# Substitutions in a helical minibinder against a LysR-family regulator

The starting design is an 87-residue minibinder that lays its first and third helices against a LysR-family DNA-binding transcriptional regulator from Hyphomicrobiales.

Target sequence: MTVHFDLAALGMLVAVAETGGFTAASARLGRTQSAISVRIQDLESQLGHKLLERSRRGVTPTDAGERLIAHARRLLAVEREALADLAGDTPSGRLRIGIPDDYMDAYLRPLIARFAAEHPKVELEVRCDLSKRIEPALLAGEYDLAVVTQDPKKPMGEVLRREPMVWVAGRGHRPELQETLPLALFSEGCRARPRILAALSTAGKAHRLVFSCSHTSGVLSAVEAGFCVAAITESAIPPSLRRLGPAEDLPPLFELTVGLMMAPRPDLAARRFADALREEMSLLRLAA

Starting binder sequence: SQNDDFRKFIDEAMPDVEEIARILQKFYDGKGDDDDIEKNLRILRALLRRVKRFLDNPDGIDEETKEDGKWLKYFIEWLIYWYEELQ

Modelled complex:
């Protein structure tokens, strides 16, 4: 009863699943497709389960494969932690970060260049997504660290800051003067969207959605074009936009609570990045 | 020991919690199987009862293991909340 998982085979399984095929996994791992296939077949024989299935659309995990991949990610993370510990205080490896698009410029831009210079052995992989998708993905082992807009009913993670929401319009345009407010919104599933709509409805402010985008740059472009108003985070407001408020007959808004989530037992790279984020959020608060 | 038992429980529970979180992500992607909702709630509630029993009797459990257990409890409670929202 001393059969143990081969960590190299688990790494190959995860790579094939993440890339969707043996060709891309071969390139990523620097191993031949046949070597990867043989090791995964050996793993399947050892376990008595098929882990991958093939189709015209590529390679995908079976149900057993999905279950094993979740375990494999944890085992490989522990291996990375052990290697980093043995290497001393030099952060290394791939750091997978989830963050809502609206925080990228304000929070990560000033940090990324500094962090990359200080920790050149760390590969930063940043994915933008909705907070409600990031939270379960982090729990499933797909991220090492995440920034989220907390749901006030069930907040997750450490509070980093409270981010004010502000009404904005394009300079040289007055869309707020229309009887029905032409509104741009971030896509459905964004935690701010229903609260923005509730603020307008509570105030009895007539409005219509004229633009929707899953990217902050799209919302900002629509507002700059001058045909709509939006509510965006204060940290994301470019100089090209003007702030609106009660003088423009717009209701008060709210603050979003920005949270930091960590996978359990974070390695050194994740811990150093989290510290850098905490410091950056502290500096933003002081500048306000 | 109590610490070894709790550590073993956390290590054994974590893959189940991670899989349940991955299945929740499928629901947000429009790919969920409704049969999984009640199944996963049953599993999560059983795990929650067990983690609470360990945390309610913390004598002999080191600080790292307690923190891991509190993290696990928090994630289980979070998953229960969102799975209940799917019903």
């Amino acid at each position: 009863m001393t059969v143990h998982f081969d960590l190299a085979a688990l790494g190959m399984l995860v790579a094939v699943a993440e890339t969707g095929g043996f060709t891309a996994a071969s390139a990523r791992l620097g191993r031949t497709q046949s070597a990867i296939s043989v090791r995964i077949q050996d793993l399947e024989s050892q376990l008595g389960h098929k882990l991958l299935e093939r189709s015209r659309r590529g390679v995908t995990p079976t149900d057993a494969g999905e279950r094993l991949i979740a375990h494999a990610r944890r085992l490989l993370a522990v291996e990375r932690e052990a290697l980093a510990d043995l290497a001393g205080d030099t952060p290394s490896g791939r750091l997978r970060i989830g963050i809502p698009d609206d925080y990228m410029d304000a929070y990560l831009r000033p940090l990324i260049a500094r962090f990359a210079a200080e920790h050149p052995k760390v590969e930063l992989e940043v994915r933008c997504d909705l907070s409600k998708r990031i939270e379960p993905a982090l729990l499933a082992g797909e991220y090492d660290l995440a920034v989220v807009t907390q749901d006030p009913k069930k907040p997750m993670g450490e509070v980093l800051r409270r981010e004010p929401m502000v009404w904005v319009a394009g300079r040289g345009h007055r869309p707020e003067l229309q009887e029905t407010l032409p509104l741009a919104l971030f896509s459905e599933g964004c935690r701010a969207r229903p609260r923005i709509l509730a603020a307008l409805s509570t105030a009895g402010k007539a409005h219509r959605l004229v633009f929707s985008c899953s990217h902050t740059s799209g919302v900002l472009s629509a507002v700059e074009a001058g045909f709509c108003v939006a509510a965006i985070t204060e940290s994301a407001i470019p100089p090209s936009l003007r702030r609106l408020g009660p003088a423009e007959d717009l209701p008060p808004l709210f603050e979003l609570t920005v949270g930091l989530m960590m996978a359990p037992r974070p390695d050194l790279a994740a811990r150093r990045f989290a510290d850098a984020l905490r410091e950056e959020m502290s500096l933003l608060r002081l500048a306000a | 020991s109590q610490n070894d038992d709790f550590r073993k429980f956390i290590d054994e529970a974590m893959p189940d919690v991670e899989e349940i979180a991955r299945i929740l992500q499928k629901f947000y992607d429009g790919k969920g199987d409704d049969d999984d909702i009640e199944k996963n709630l049953r599993i999560l509630r059983a795990l929650l009862r067990r983690v609470k029993r360990f945390l309610d009797n913390p004598d002999g459990i080191d600080e790292e293991t307690k923190e891991d257990g509190k993290w696990l409890k928090y994630f289980i409670e979070w998953l229960i909340y969102w799975y209940e929202e799917l019903q």

On binder helix 1, Ala21, Arg22, Gln25 and Tyr28 follow the target helix running from Lys132 to Ala140, and Asp29 forms a salt bridge with target Arg133. On helix 3, Tyr74, Phe75, Trp78, Tyr81 and Trp82 meet the target loop spanning Asp151 to Met156, while Trp71 and Asp68 reach another target loop at Pro264 and Arg265.

All structures and changes in binding are computed predictions, unconfirmed by measurement. Each round modifies the best design so far, called the incumbent, and is judged against it.

## Round 1: Arg22→Ala

Substituting alanine for Arg22 in helix 1 is expected to hurt binding. The arginine rests against target Ala140, and a lone methyl group may be too small to preserve that contact. The variant cannot be placed reliably on the target, so this explanation is tentative. The starting design stays.

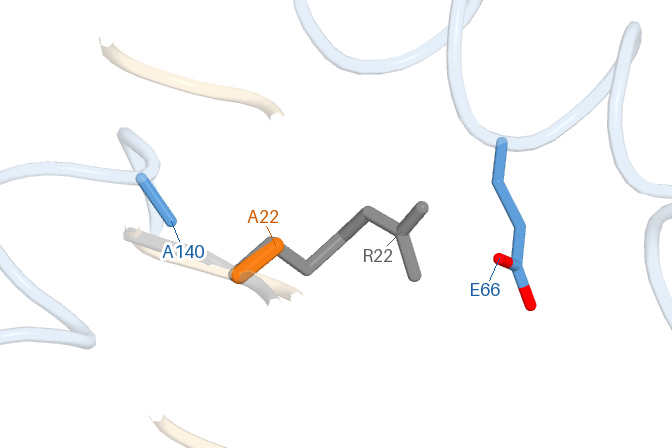
Arg22→Ala is overlaid on the earlier design's pose near target Glu66 and Ala140, with the old side chain gray, the new one orange and target residues blue. The close-ups each come from a single predicted structure, whose polar contacts are dashed; some don't hold up in repeat predictions, and the text doesn't count them.

## Round 2: Asp29→Glu/Tyr74→Leu

With Asp29→Glu in helix 1 and Tyr74→Leu in helix 3, predicted affinity decreases. In the incumbent, Asp29 pairs with target Arg133, while Tyr74 lies against target Met156 and hydrogen-bonds to the backbone of Pro155 and Met156. Glutamate moves the charge farther out, and a leucine side chain cannot form hydrogen bonds. Either change could matter, and the variant's pose is uncertain. Neither is kept.

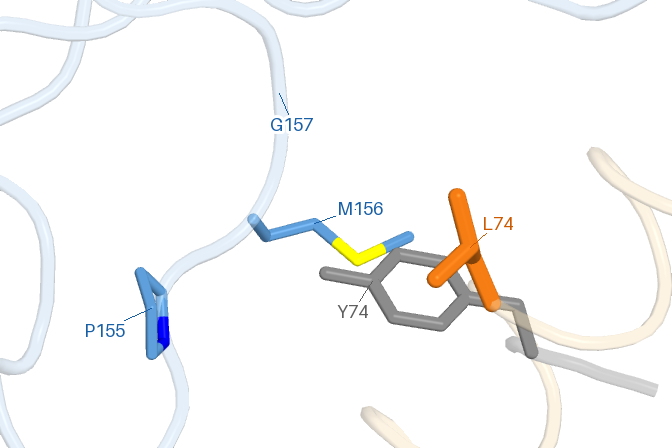
Tyr74→Leu is shown beside target Pro155, Met156 and Gly157.

## Round 3: Glu77→Asp/Tyr81→Glu

The helix 3 variant Glu77→Asp/Tyr81→Glu is predicted to bind worse. Glu77 only grazes target Lys154, whereas Tyr81 lies against both Lys153 and Lys154. A glutamate might seem a natural partner for these lysines, but no dependable pose emerges to support such a pairing. Losing the ring is a plausible cause, although the substitutions are not separated here. The incumbent stands.

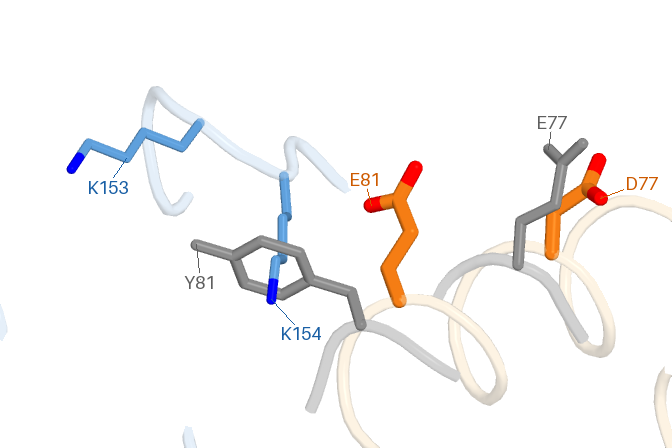
Glu77→Asp and Tyr81→Glu appear with target Lys153 and Lys154.

## Round 4: Tyr81→Gln

On its own, Tyr81→Gln lowers predicted affinity and is dropped. The new contacts are again unresolved, but this time the loss belongs to position 81. Taken with round 3, it suggests that the hydrocarbon stems of target Lys153 and Lys154 suit a broad ring better than a flexible polar side chain.

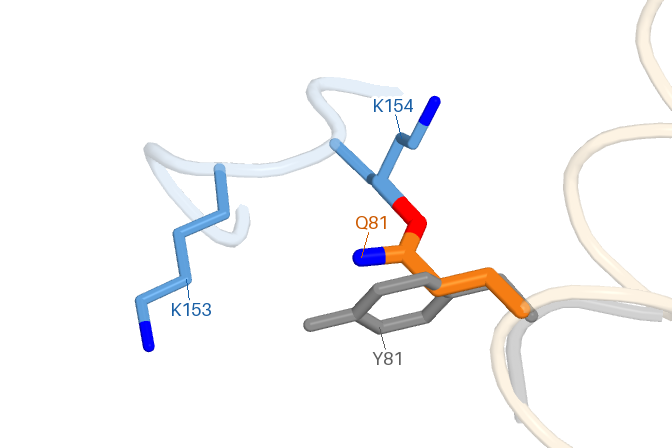
Tyr81→Gln is drawn next to target Lys153 and Lys154.

## Round 5: Tyr74→Glu/Phe75→Gln

Predicted affinity increases greatly with Tyr74→Glu/Phe75→Gln. Glu74 gives up the tyrosine's hydrogen bonds and only brushes target Met156 and Gly157, while Gln75 keeps the phenylalanine's contacts with target Leu139 and Met156. Elsewhere, binder Arg22 and Trp71 gain hydrogen bonds to the target backbone at Ala140 and Met262, respectively.

Removing the neighboring rings may let the binder settle more favorably, though neither substitution can be credited alone. This variant becomes the incumbent.

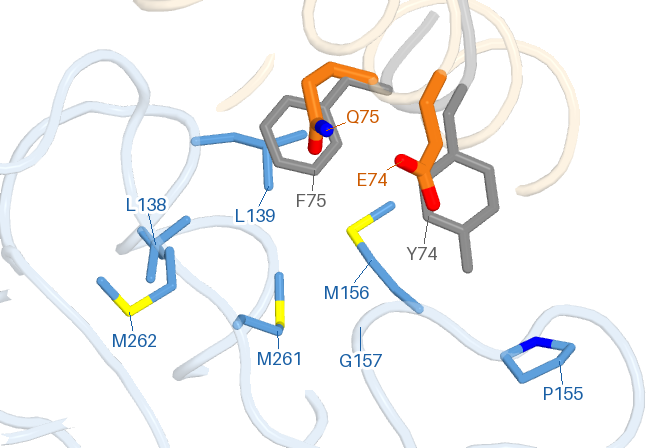
Tyr74→Glu and Phe75→Gln are shown among target residues including Leu139, Met156, Gly157 and Met262.

## Round 6: Met14→Trp/Tyr28→Trp

Replacing both Met14 and Tyr28 with tryptophan is expected to hurt considerably. Trp14 makes fuller contact with target Pro264 than the methionine does. Farther along helix 1, Trp28 exchanges the tyrosine's packing against target Lys132 and Pro136 for a hydrogen bond to the Lys132 backbone. Binder Trp82 also loses touch with target Lys154. The bulkier rings may disturb more than they add, and both are discarded.

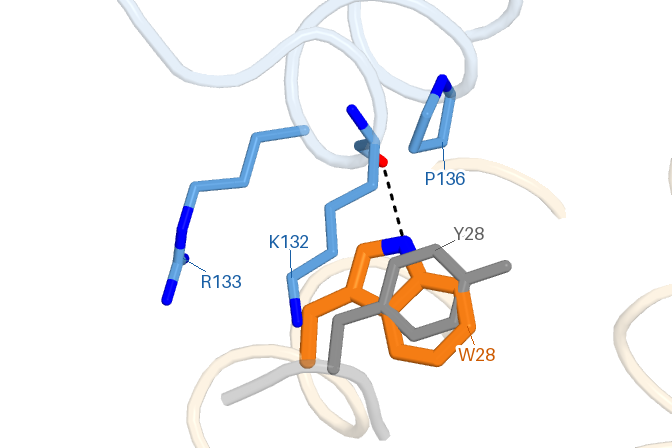
Tyr28→Trp is seen with target Lys132, Arg133 and Pro136.

## Round 7: Glu18→Arg

The charge reversal Glu18→Arg in helix 1 is expected to help. Both side chains rest against target Ala140, so the contacts do not explain the gain. Longer-range electrostatics may contribute, since the binder is rich in acidic residues and the target carries Glu142 near this site. Arg18 joins Glu74 and Gln75 in the incumbent.

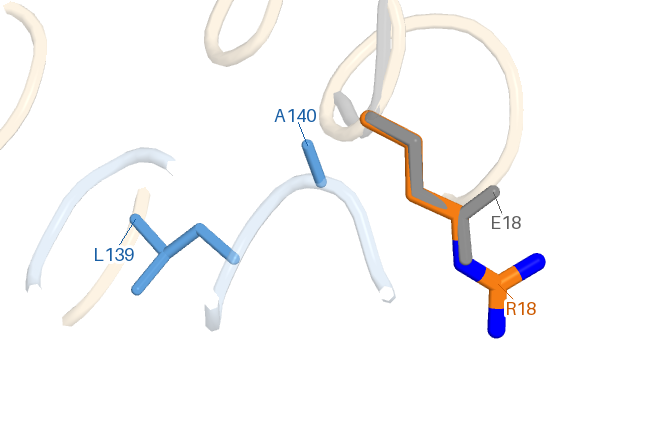
Glu18→Arg is shown near target Leu139 and Ala140.

## Round 8: Arg18→Ser/Tyr28→Trp

Combining Arg18→Ser with Tyr28→Trp gives a design predicted to bind far worse. Ser18 stays against target Ala140 and adds a hydrogen bond to the backbone of Leu139. Trp28 again trades packing against target Lys132 and Pro136 for a backbone hydrogen bond. Target Arg265 leaves binder Glu64 and Asp68 and pairs with Asp11, while binder Met14 gains contact with target Pro264.

Trp28 is common to this loss and that of round 6, which casts suspicion on it without isolating it. The incumbent is unchanged.

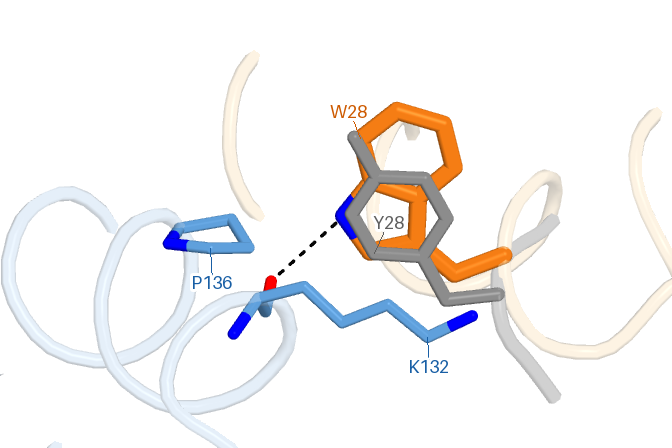
Tyr28→Trp appears alongside target Lys132 and Pro136.

## Round 9: Arg18→Leu/Trp82→Tyr

With Arg18→Leu/Trp82→Tyr, predicted affinity decreases sharply. Leu18 retains the contact with target Ala140 but carries no charge. Where Trp82 lies against target Asp151 and Lys154, Tyr82 instead hydrogen-bonds to Asp151 and Arg191. Binder Leu24 gains contact with target Pro136, and Gln75 parts from target Met156.

New hydrogen bonds must compete with water and may not repay lost packing, though removing Arg18 could also be responsible. The pair is set aside.

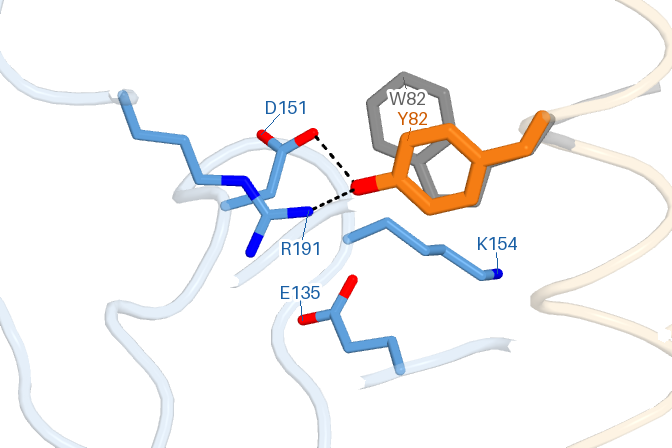
Trp82→Tyr is drawn with target Glu135, Asp151, Lys154 and Arg191.

## Round 10: Tyr28→Lys/Trp82→Gln

The substitutions Tyr28→Lys/Trp82→Gln are together expected to hurt. Lys28 only skims target Lys132, Arg133 and Pro136, and Gln82 finds no lasting partner. Binder Leu24 meets target Pro136, but Gln75 and Tyr81 lose target Met156 and Lys153, respectively. Flexible polar side chains appear to cover these surfaces less well than the rings, which are retained.

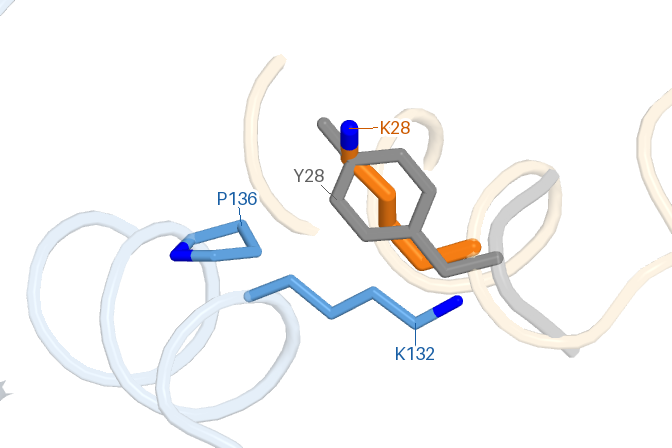
Tyr28→Lys is shown beside target Lys132 and Pro136.

## Round 11: Glu74→Val

The single substitution Glu74→Val causes a large decrease in predicted affinity. Glu74 has only a glancing contact with target Met156 and Val74 has no persistent one, so local packing explains little. Elsewhere, binder Leu24, Tyr28 and Trp82 gain contacts, while Asp68, Gln75 and Trp78 lose target Arg265, Met156 and Glu135, respectively.

Valine removes a negative charge near a lysine-bearing target loop, and its branched side chain is less favorable in a helix. Either effect might shift helix 3. Glu74 stays.

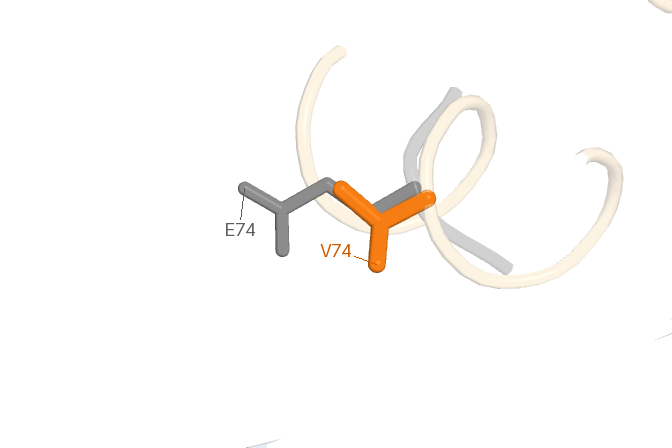
Glu74→Val is shown with no target residue close enough to be drawn.

## Round 12: Ala21→Met/Trp78→Ile

A binder carrying Ala21→Met/Trp78→Ile is predicted to bind much worse. In the incumbent, Ala21 fits against target Leu139 and Ala140, and Trp78 spans from the target helix (Glu135, Pro136, Leu139) to the adjacent loop (Lys154, Met156). Methionine may crowd the first site, and isoleucine is probably too small for the second. With no trustworthy pose, neither idea can be checked, and the variant is rejected.

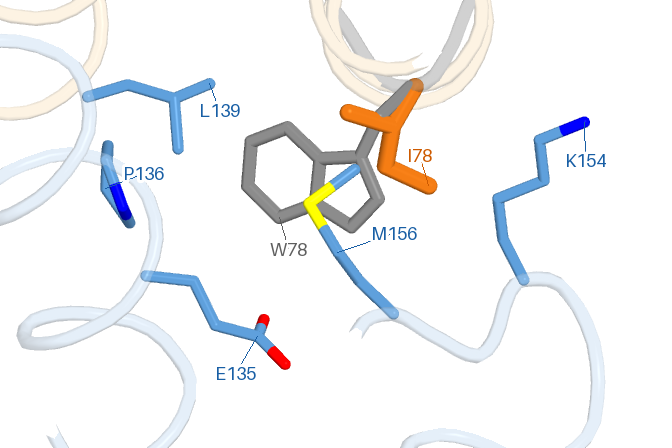
Trp78→Ile is overlaid on the earlier design's pose among target Glu135, Pro136, Leu139, Lys154 and Met156.

## Round 13: Arg18→Glu/Ala21→Lys

Predicted affinity falls steeply with Arg18→Glu/Ala21→Lys. The first substitution undoes the gain of round 7. The second puts a long, charged side chain where a methyl group meets the nonpolar target residues Leu139 and Ala140. Crowding at position 21 would fit both this result and round 12, but the variant's placement is unresolved. The incumbent holds.

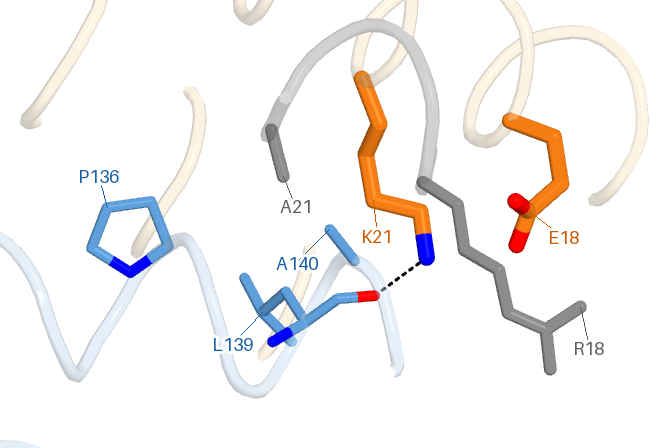
Arg18→Glu and Ala21→Lys appear with target Pro136, Leu139 and Ala140.

## Round 14: Arg22→Val/Trp71→Leu

Pairing Arg22→Val with Trp71→Leu is expected to help greatly. Val22 sits against target Ala140, which the incumbent's arginine now scarcely reaches. Leu71 keeps the contact with target Pro264 but gives up the hydrogen bond to the Met262 backbone. Binder Ile10 and Met14 come to rest on target Arg265 and Pro264, and Asp11 forms a salt bridge with Arg265. In exchange, binder Gln25, Tyr28 and Glu64 lose some packing.

Valine may supply nonpolar bulk that alanine lacks, and the smaller Leu71 may let helix 1 approach the target loop. Their separate shares are unknown, and both enter the incumbent.

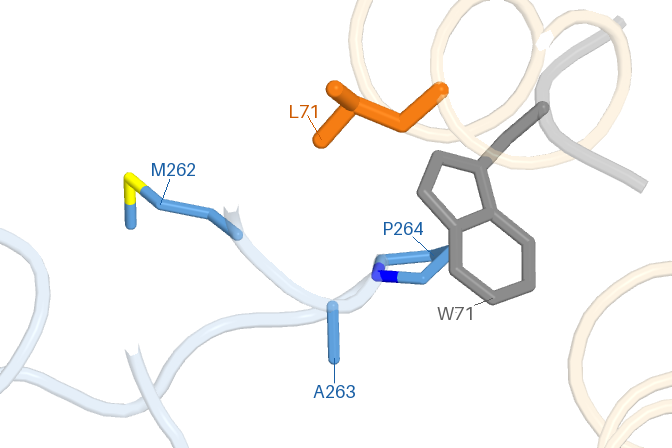
Trp71→Leu is drawn beside target Met262, Ala263 and Pro264.

## Round 15: Arg18→Glu/Gln75→Phe

Restoring two starting residues through Arg18→Glu/Gln75→Phe yields a design predicted to bind far worse. Glu18 still touches target Ala140. Phe75 keeps target Leu139 and Pro264 and adds Leu138 and Met156, but loses the hydrogen bond that Gln75 now makes to the Met262 backbone. Binder Ile10 and Trp78 lose target Arg265 and Lys154, and the salt bridge from Glu64 to target Arg271 breaks.

Round 7 already disfavors Glu18, so any further cost from Phe75 is an inference. Neither reversion is kept.

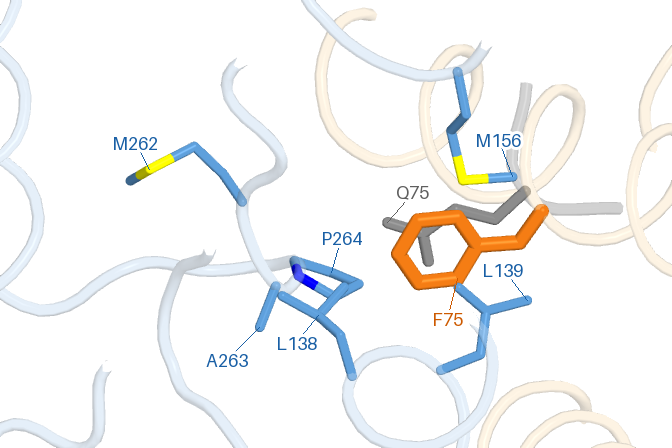
Gln75→Phe is shown among target Leu138, Leu139, Met156, Met262, Ala263 and Pro264.

## The substitutions carried forward

The best design overall comes from round 14. It carries Glu18→Arg/Arg22→Val/Trp71→Leu/Tyr74→Glu/Phe75→Gln, has a confidently modelled interface, and is predicted to bind far better than the start.

Final binder sequence: SQNDDFRKFIDEAMPDVREIAVILQKFYDGKGDDDDIEKNLRILRALLRRVKRFLDNPDGIDEETKEDGKLLKEQIEWLIYWYEELQ

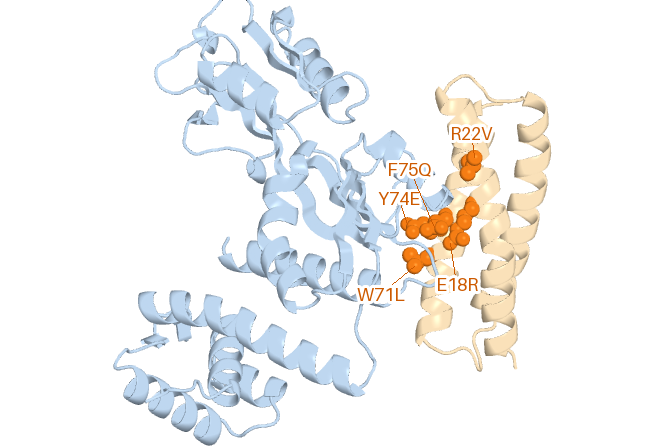
The whole final complex shows the target in pale blue and the binder in pale orange, with side chains that differ from the start as orange spheres.

## What this target wants from a binder

The predictions favor a nonpolar center on target Pro136, Leu139 and Ala140, made of a broad Trp78, a small Ala21 and a compact Val22. Around it they favor aromatic rings: Tyr28 on target Pro136, Tyr81 on target Lys154, and Trp82 on target Asp151 and Lys154. Among these, only Tyr81 is supported by a single substitution, and the rest are inferred from pairs.

Toward the target loops, the preferred side chains are leaner than the starting aromatics. Leu71 covers target Pro264, while Glu74 and Gln75 hydrogen-bond to the target backbone at Gly157 and Met262 in the final model. Single substitutions favor glutamate over valine at binder position 74, and arginine over glutamate at 18. Binder Asp11, Asp29 and Glu64 add salt bridges to target Arg265, Arg133 and Arg271.

The predictions argue against alanine at 22 and, on paired evidence, against long side chains at 21, tryptophan or lysine at 28, phenylalanine at 75, and smaller replacements for Trp78 or Trp82. They also caution against accepting a new hydrogen bond at the price of a well-seated ring at 28 or 82.